# Fitting a minibinder to a fungal HD domain-containing protein

How does a small protein grip a surface where greasy and charged groups lie side by side? Covering nonpolar atoms is favorable, but stripping water from a polar group is costly unless it finds a new partner. That is the problem at this site on our target, a fungal HD domain-containing protein, and we approach it with an 87-residue minibinder. All structures and binding effects here come from computation rather than experiment.

Target: MSSTQLARELADSAVEREIDRFLLQANVRAPKPFDLASIHVPSSVAAENAVAYVKNHLEPSIFNHSNRVYYLGAAMVADYLPQWNFDLDTYFLTSIFHDIGISPDFQLKTPLSFEYWGGIHAREKLVEFGVSQFQADEVAEAIIRHTDMIDGKLRQNGVVLQMTTTLEVRGCNPQWFHSHTIDQIVKEFPRQGFKDVLLGP

Starting binder: MISESVRKFLKYLFKKYGVSDDLIEELIEENKDEIEEYDSEGDYDFITDDFFEGDGFLSSEQYKNFDKLFELFVEIYNKYLRRIKRR

A model of the two together, with the target as the first chain:
């Protein structure tokens, strides 16, 4: 594939980050309930290595939050955005790694913000785990940008990460998630004081 | 009567989806009896002027009440959409 063809494909896959406007245009309806078992979880060697690595570096409640982010995004896309052909493998790696930069093992050892450091670190580890450079770049791009609230476009991976993390941290846009889906996810991955750990002194 | 919390939430959603201020009040008044019924059946005090000011961790009961209120919004908004399409 030529570099010109790649540039066009990358531009064509970018979407407006105000995802609720997309959901309005497509179908104004209440969310469907999902059972946890209906949500696909990637089982590649890279996914297993990512989970083990991140679990070893994050507080348990933050690791649970990272898992909830995956399931929330997967459910929302399946419910409202099946036409996206969304890459769940990339999103799983992104969700699992997205808060790696707040690990006590890495905090206060760099002038980089946790988003930048976390994205760079995730990129490096994923390449070590055998993930292609392109997929590792997708993960890093989403993580680096997931807390910025500027207008414009993101890649699909980044849009879903931003929507789900703002729900989890700030309570934004709960209308797109059925209460049964939330209950199922929280039952499996309890919050366990997550907000206090994330926002603590 | 319609609580401030429910009224503010409905107004927020209508504005977000492009309904003018004058029409928002008309839609609320046209559907007042049903809105009052939903309002009386649930606890909506967790909804503030900026519902993003919450801690982001609604209880199971709060989520269920939110589901019901959002379903009501969807019903009213779809009636409005059908009305403007006939014009």
């Amino acid at each position: 594939m030529s570099s010109t063809q790649l540039a066009r494909e990358l531009a064509d896959s970018a979407v407006e980050r105000e995802i609720d406007r997309f959901l309005l245009q497509a179908n104004v309806r209440a969310p469907k309930p999902f059972d946890l078992a209906s949500i696909h979880v990637p089982s590649s060697v890279a996914a297993e290595n990512a989970v083990a690595y991140v679990k070893n570096h994050l507080e348990p409640s933050i690791f649970n939050h990272s898992n909830r982010v995956y399931y929330l995004g997967a459910a929302m896309v399946a419910d409202y955005l099946p036409q996206w052909n969304f890459d769940l493998d990339t999103y799983f790696l992104t969700s699992i790694f997205h808060d790696i930069g707040i690990s006590p093992d890495f905090q206060l050892k760099t002038p980089l913000s946790f988003e930048y450091w976390g994205g760079i670190h995730a990129r490096e580890k994923l390449v070590e785990f055998g993930v292609s450079q392109f997929q590792a770049d997708e993960v890093a791009e989403a993580i680096i940008r997931h807390t910025d609230m500027i207008d414009g476009k993101l890649r699909q991976n980044g849009v879903v990460l931003q929507m789900t993390t703002t729900l989890e941290v700030r309570g934004c846009n709960p209308q797109w998630f059925h209460s049964h889906t939330i209950d199922q996810i929280v039952k499996e991955f309890p919050r366990q004081g997550f907000k206090d750990v994330l926002l603590g002194p | 009567m319609i609580s401030e919390s429910v009224r503010k939430f409905l107004k927020y959603l209508f504005k977000k989806y492009g309904v003018s201020d004058d029409l928002i009040e008309e839609l609320i008044e046209e559907n007042k009896d049903e809105i009052e019924e939903y309002d009386s059946e649930g606890d909506y005090d967790f909804i503030t002027d900026d519902f993003f000011e919450g801690d982001g961790f609604l209880s199971s009961e709060q989520y269920k009440n939110f589901d019901k209120l959002f379903e009501l919004f969807v019903e009213i908004y779809n009636k409005y959409l059908r009305r403007i399409k006939r014009r």

At the start, the binder's helix 1 lies against target D20 and L24, and a loop reaches toward target E168, R191 and K195. Helix 3 spans two stretches of the target, V28 to P31 and P174 to D183. Each mutant is made from the best design so far and compared with it.

## 1. K16R and F70A

What happens if we combine K16R in helix 1 with F70A in helix 3?

Result: The mutant is predicted to bind far worse, so we keep the start. There, K16 forms a salt bridge with target D20 and a hydrogen bond with N173, while F70 rests against target A30, P31 and Q175. The mutant cannot be placed reliably. Arginine keeps the charge whereas alanine removes a whole ring, making F70A the likelier culprit, but the pair cannot prove it.

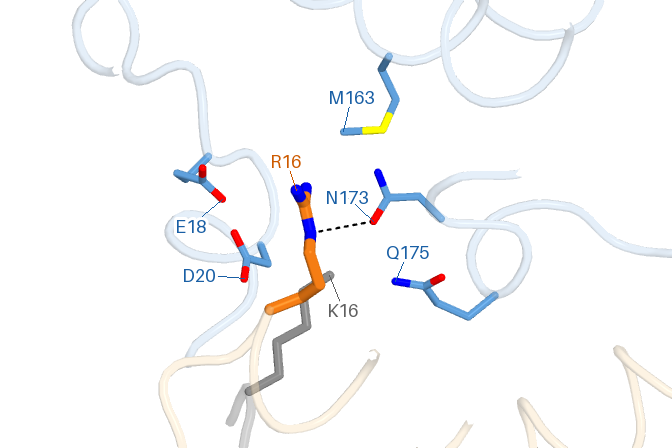
K16R, with the old side chain gray, the new one orange, and target residues including D20 and N173 blue. Only one of the repeated predictions is pictured each time, with dashes for its possible hydrogen bonds; the text goes by what most predictions agree on, which may be fewer bonds.

## 2. F51L

What does F51L do, exchanging a ring in the loop for a smaller hydrophobic group?

Result: It is predicted to be tolerated, ranking about the same, and we retain F51. Phenylalanine lies against target P174, while leucine makes no lasting contact. That contact therefore seems to contribute little.

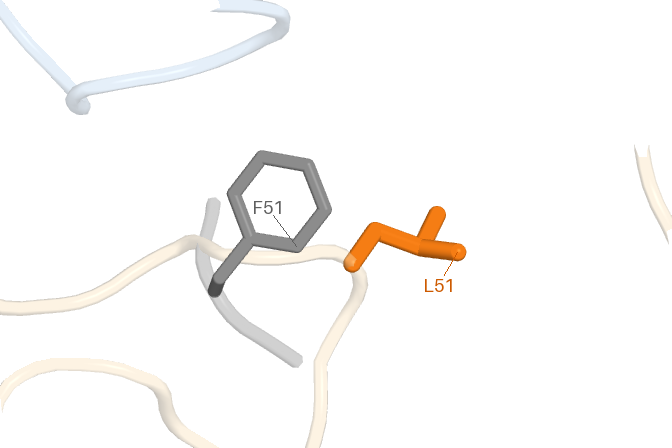
F51L, with the old binder overlaid on the new pose and no target residue near enough to draw.

## 3. F66E and Y77M

How does helix 3 respond to F66E together with Y77M?

Result: The predicted effect is strongly negative, and we keep neither. F66 covers target P174 and Q175, and Y77 covers target V28; with both replaced, no dependable binding geometry emerges. Pressing a charged glutamate against proline is plausibly costly, although losing the tyrosine ring may contribute.

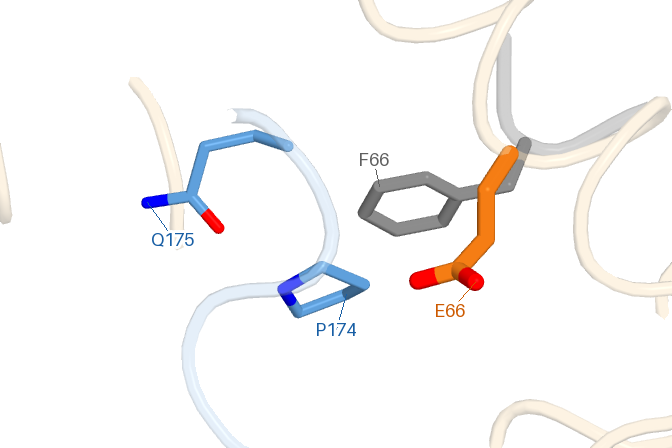
F66E beside target P174 and Q175.

## 4. D55V

What if D55V replaces an acid in the loop with a small nonpolar side chain?

Result: The mutant ranks higher and becomes the best design so far. D55 sits against target K195, whereas valine only grazes target R170 and K195. Elsewhere, binder Y63 gains a hydrogen bond to the backbone of target P174. With so little direct contact, the benefit may come from how the loop settles.

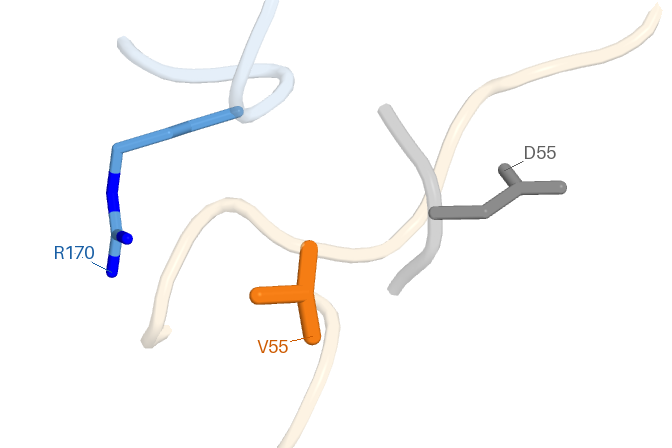
D55V near target R170, with the old binder overlaid on the new pose.

## 5. L58P

Staying in the loop, what should we expect from L58P?

Result: This mutation is predicted to impair binding severely, so L58 stays. Leucine brushes target P174 and R191, and proline has no persistent contact. So small a loss hardly explains the outcome. Proline restricts the backbone and lacks an amide hydrogen, so it may distort the loop.

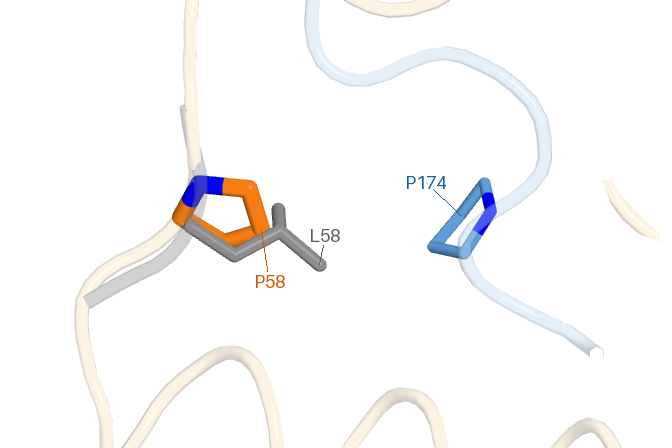
L58P near target P174.

## 6. K16A and S60E

How does K16A in helix 1 fare alongside S60E in helix 3?

Result: The pair ranks far lower and is dropped. Beforehand, K16 pairs with target D20 and S60 hydrogen-bonds to target D183; afterward, the binder's placement is uncertain. Alanine cannot form a salt bridge, and glutamate would bring negative charge toward an aspartate. Either could be responsible.

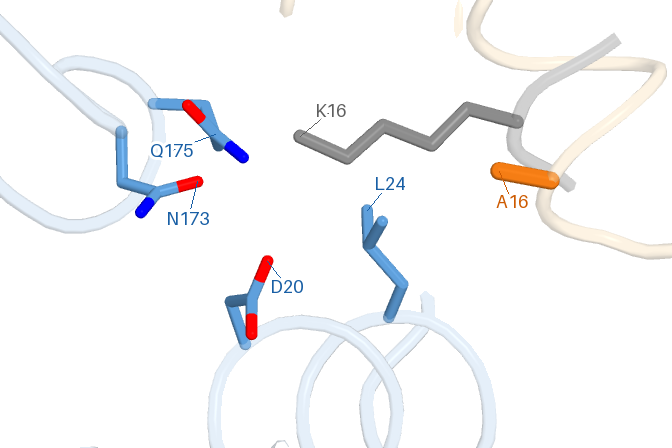
K16A with target D20, L24, N173 and Q175.

## 7. F51I

What does leucine's isomer do at binder position 51, in F51I?

Result: It is predicted to be highly damaging, and F51 remains. A light contact with target P174 disappears, as do the hydrogen bonds from binder Y63 and N78 to the target backbone at P174 and V28, respectively. Leucine also gives up the P174 contact, so we need another explanation. Isoleucine branches closer to the backbone and may reshape the loop, although this comparison also differs in having V55 present.

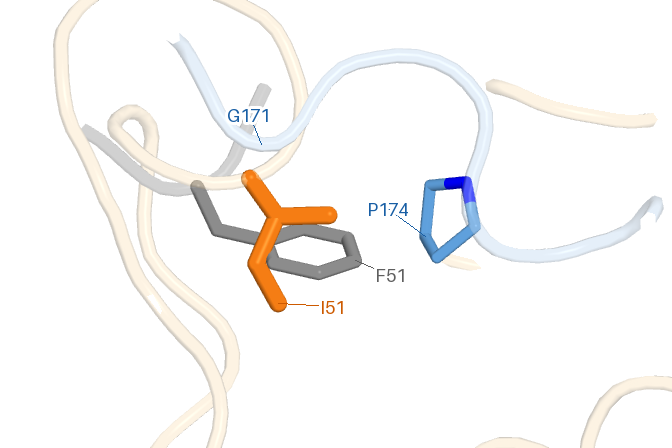
F51I near target G171 and P174.

## 8. K16M and Y17R

What follows when K16M and Y17R move a positive charge one step along helix 1?

Result: Predicted binding is much worse, and both are discarded. K16 bridges to target D20 and Y17 covers target L24 and V28, but the mutant has no trustworthy placement. The chemistry looks mismatched at both positions, with methionine offered to an acid and arginine to a greasy patch, though we cannot apportion the blame.

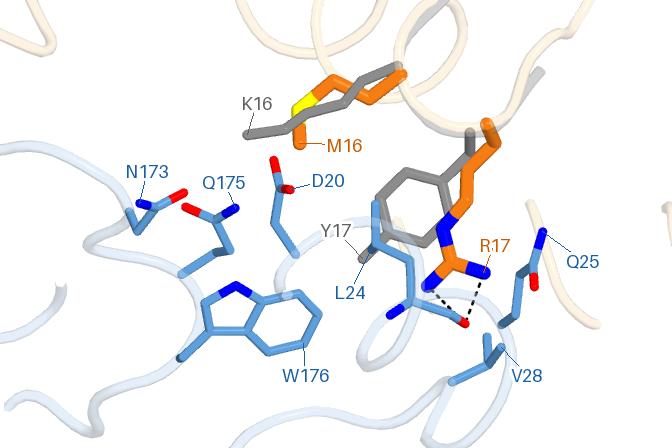
Y17R and K16M among target residues including D20, L24 and V28.

## 9. F57I and Y63M

What happens when two rings are replaced, through F57I in the loop and Y63M in helix 3?

Result: The combination is predicted to improve binding, and both mutations carry forward. Binder residue 57 switches from target K195 to E168. M63 retains contact with target P174, S179 and I182, but gives up tyrosine's contact with F177 and its hydrogen bonds to the target backbone. Meanwhile, binder G56 gains a backbone-to-backbone hydrogen bond with target R170. A better-seated loop may outweigh the losses, but neither mutation can claim the credit alone.

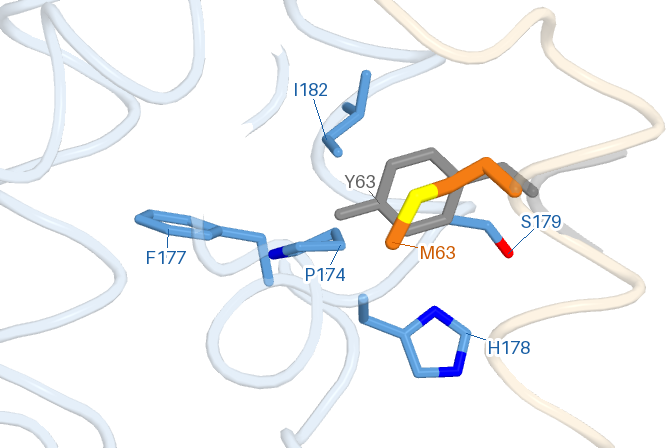
Y63M with target P174, F177, H178, S179 and I182.

## 10. K64N

What is the effect of K64N, which puts a shorter, neutral side chain into helix 3?

Result: The mutant ranks far lower, so we keep K64. Lysine only skims target S179 and D183, yet with asparagine the complex cannot be modelled confidently. Those light contacts do not explain the drop, though attraction to the acidic D183 may matter even without close packing.

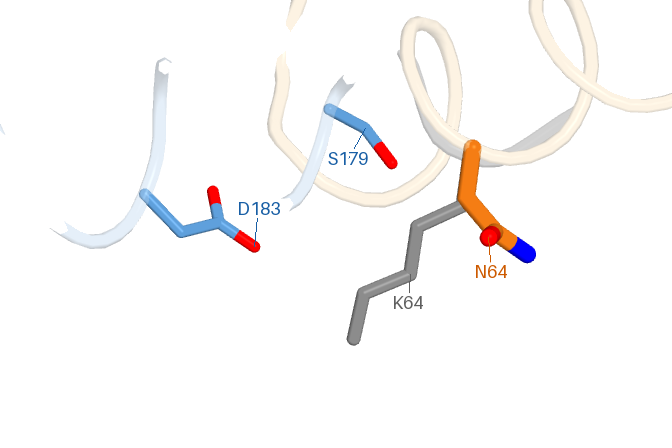
K64N beside target S179 and D183.

## 11. L58K and Y77T

Where does a mutant rank with L58K in the loop and Y77T in helix 3?

Result: It ranks much lower, and neither mutation is kept. Lysine loses leucine's slight contacts with target P174 and R191, while threonine still reaches target V28. The binder shifts, and its I57 leaves target E168. As with proline, removing L58 may unsettle the loop, but the smaller residue at 77 could share responsibility.

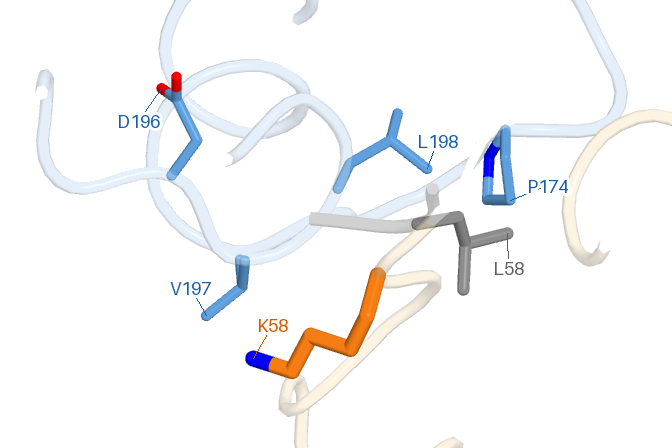
L58K with target P174, D196, V197 and L198.

## 12. L13Y

What comes of L13Y, which places a larger, aromatic side chain in helix 1?

Result: The predicted effect is positive, and Y13 joins the best design so far. Leucine has no consistent contact with the target, whereas tyrosine both lies against target Q175 and hydrogen-bonds to it. Its longer reach and polar hydroxyl probably suit the glutamine's amide.

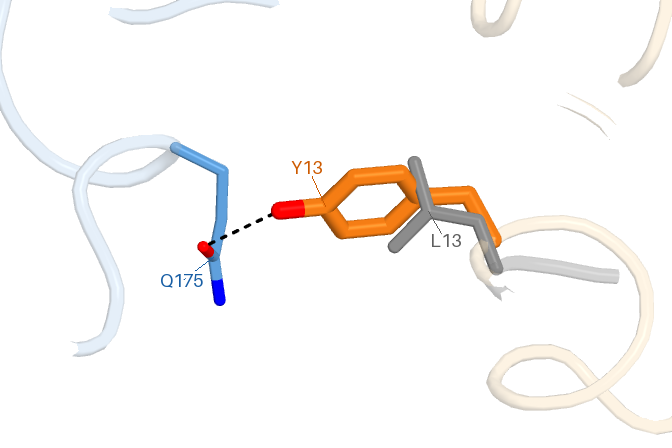
L13Y beside target Q175.

## 13. F70Y

What does adding a hydroxyl to a ring in helix 3 do, in F70Y?

Result: Predicted binding is essentially unchanged, and F70 stays. Tyrosine keeps the contacts with target A30 and Q175 but loses the one with P31. The ring seems to do the useful work, with no net benefit from the hydroxyl.

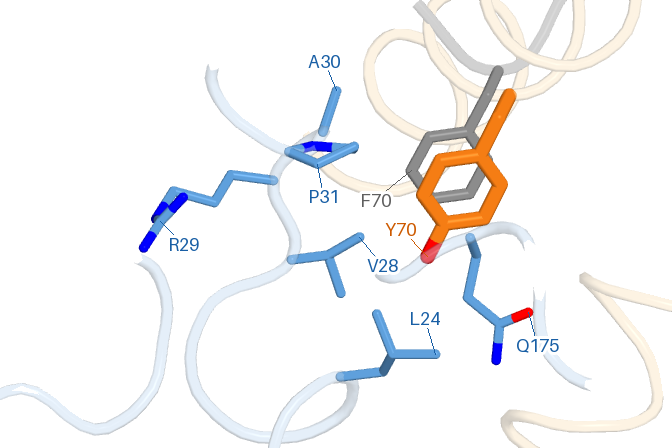
F70Y among target residues including A30, P31 and Q175.

## 14. F66L

One helical turn away, how does F66L compare with the best design so far?

Result: It is predicted to bind far worse and is set aside. Phenylalanine spans target P174 and Q175, while leucine reaches only P174. A new contact between binder D67 and target H178 does not compensate. Hydrophobicity alone appears insufficient here, and the broad, flat ring probably matters.

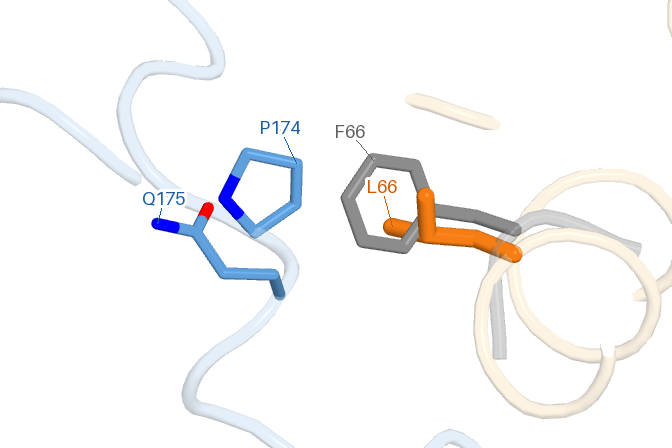
F66L beside target P174 and Q175.

## 15. F70I

What about a branched, aliphatic side chain at binder position 70, with F70I?

Result: The mutant ranks lower, so phenylalanine remains. Isoleucine touches target A30 and Q175 but not P31, and the backbone of binder E53 gains a hydrogen bond to target R170. Tyrosine also loses P31 without a penalty, so the difference more likely lies in how a flat ring fits this surface.

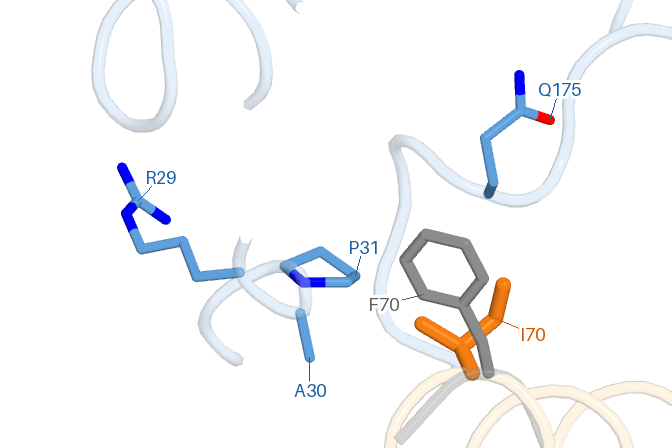
F70I with target R29, A30, P31 and Q175.

## 16. D67S

What happens if D67S trades an acid in helix 3 for a small hydroxyl side chain?

Result: The mutation is predicted to impair binding, and we keep D67. Aspartate nestles against target S179 and hydrogen-bonds to both its backbone and its side chain; serine keeps only the backbone bond. That loss is a plausible cause, although the loop also adjusts: binder I57 moves from target E168 to F194, and the backbone of binder E53 bonds to target R170.

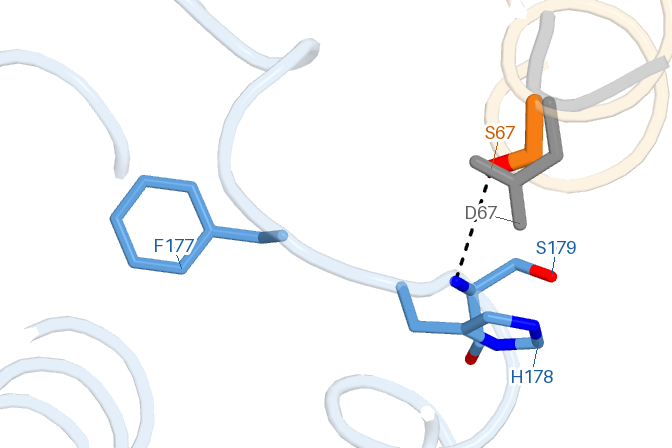
D67S with target F177, H178 and S179.

## What does this target want from a binder?

The best design overall carries L13Y, D55V, F57I and Y63M. It is predicted to bind far better than the start, with a confidently modelled interface.

Final binder: MISESVRKFLKYYFKKYGVSDDLIEELIEENKDEIEEYDSEGDYDFITDDFFEGVGILSSEQMKNFDKLFELFVEIYNKYLRRIKRR

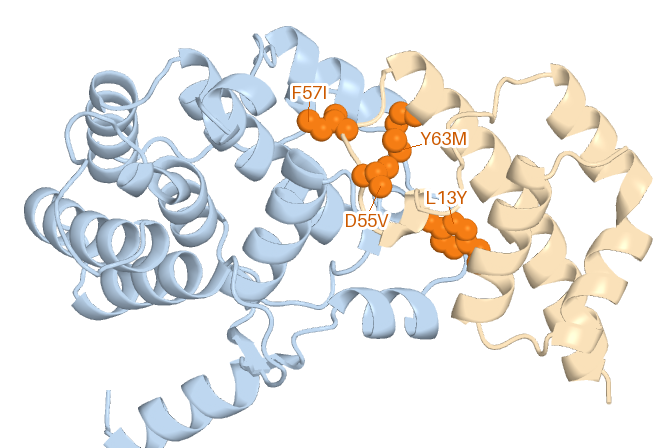
The whole final complex, with the target pale blue, the binder pale orange, and side chains that differ from the start as orange spheres.

Along the binder's helix 3, the predictions favor flat rings: phenylalanine at 66 over target P174 and Q175, and phenylalanine or tyrosine at 70 against target A30 and Q175. Polar partners sit beside them, with D67 meeting target S179, and S60 and K64 meeting target D183, the lysine through a salt bridge in the final model. Farther along, Y77 and N78 hold target V28.

In helix 1, they favor tyrosine at 13 for target Q175. A positive charge at 16 for target D20 and a ring at 17 for target L24 and V28 also look useful, though both are tested only in combinations.

In the loop, they favor nonpolar V55, I57 and L58, with I57 supported only together with M63 in helix 3. The backbone takes part too, as binder residues 55 and 56 hydrogen-bond to the backbone of target R170.

The predictions argue against replacing the rings at 66 and 70 with smaller aliphatic groups, shortening K64 or D67 to neutral residues, and placing proline at 58 or isoleucine at 51. Even a residue that scarcely meets the target can matter greatly to predicted binding.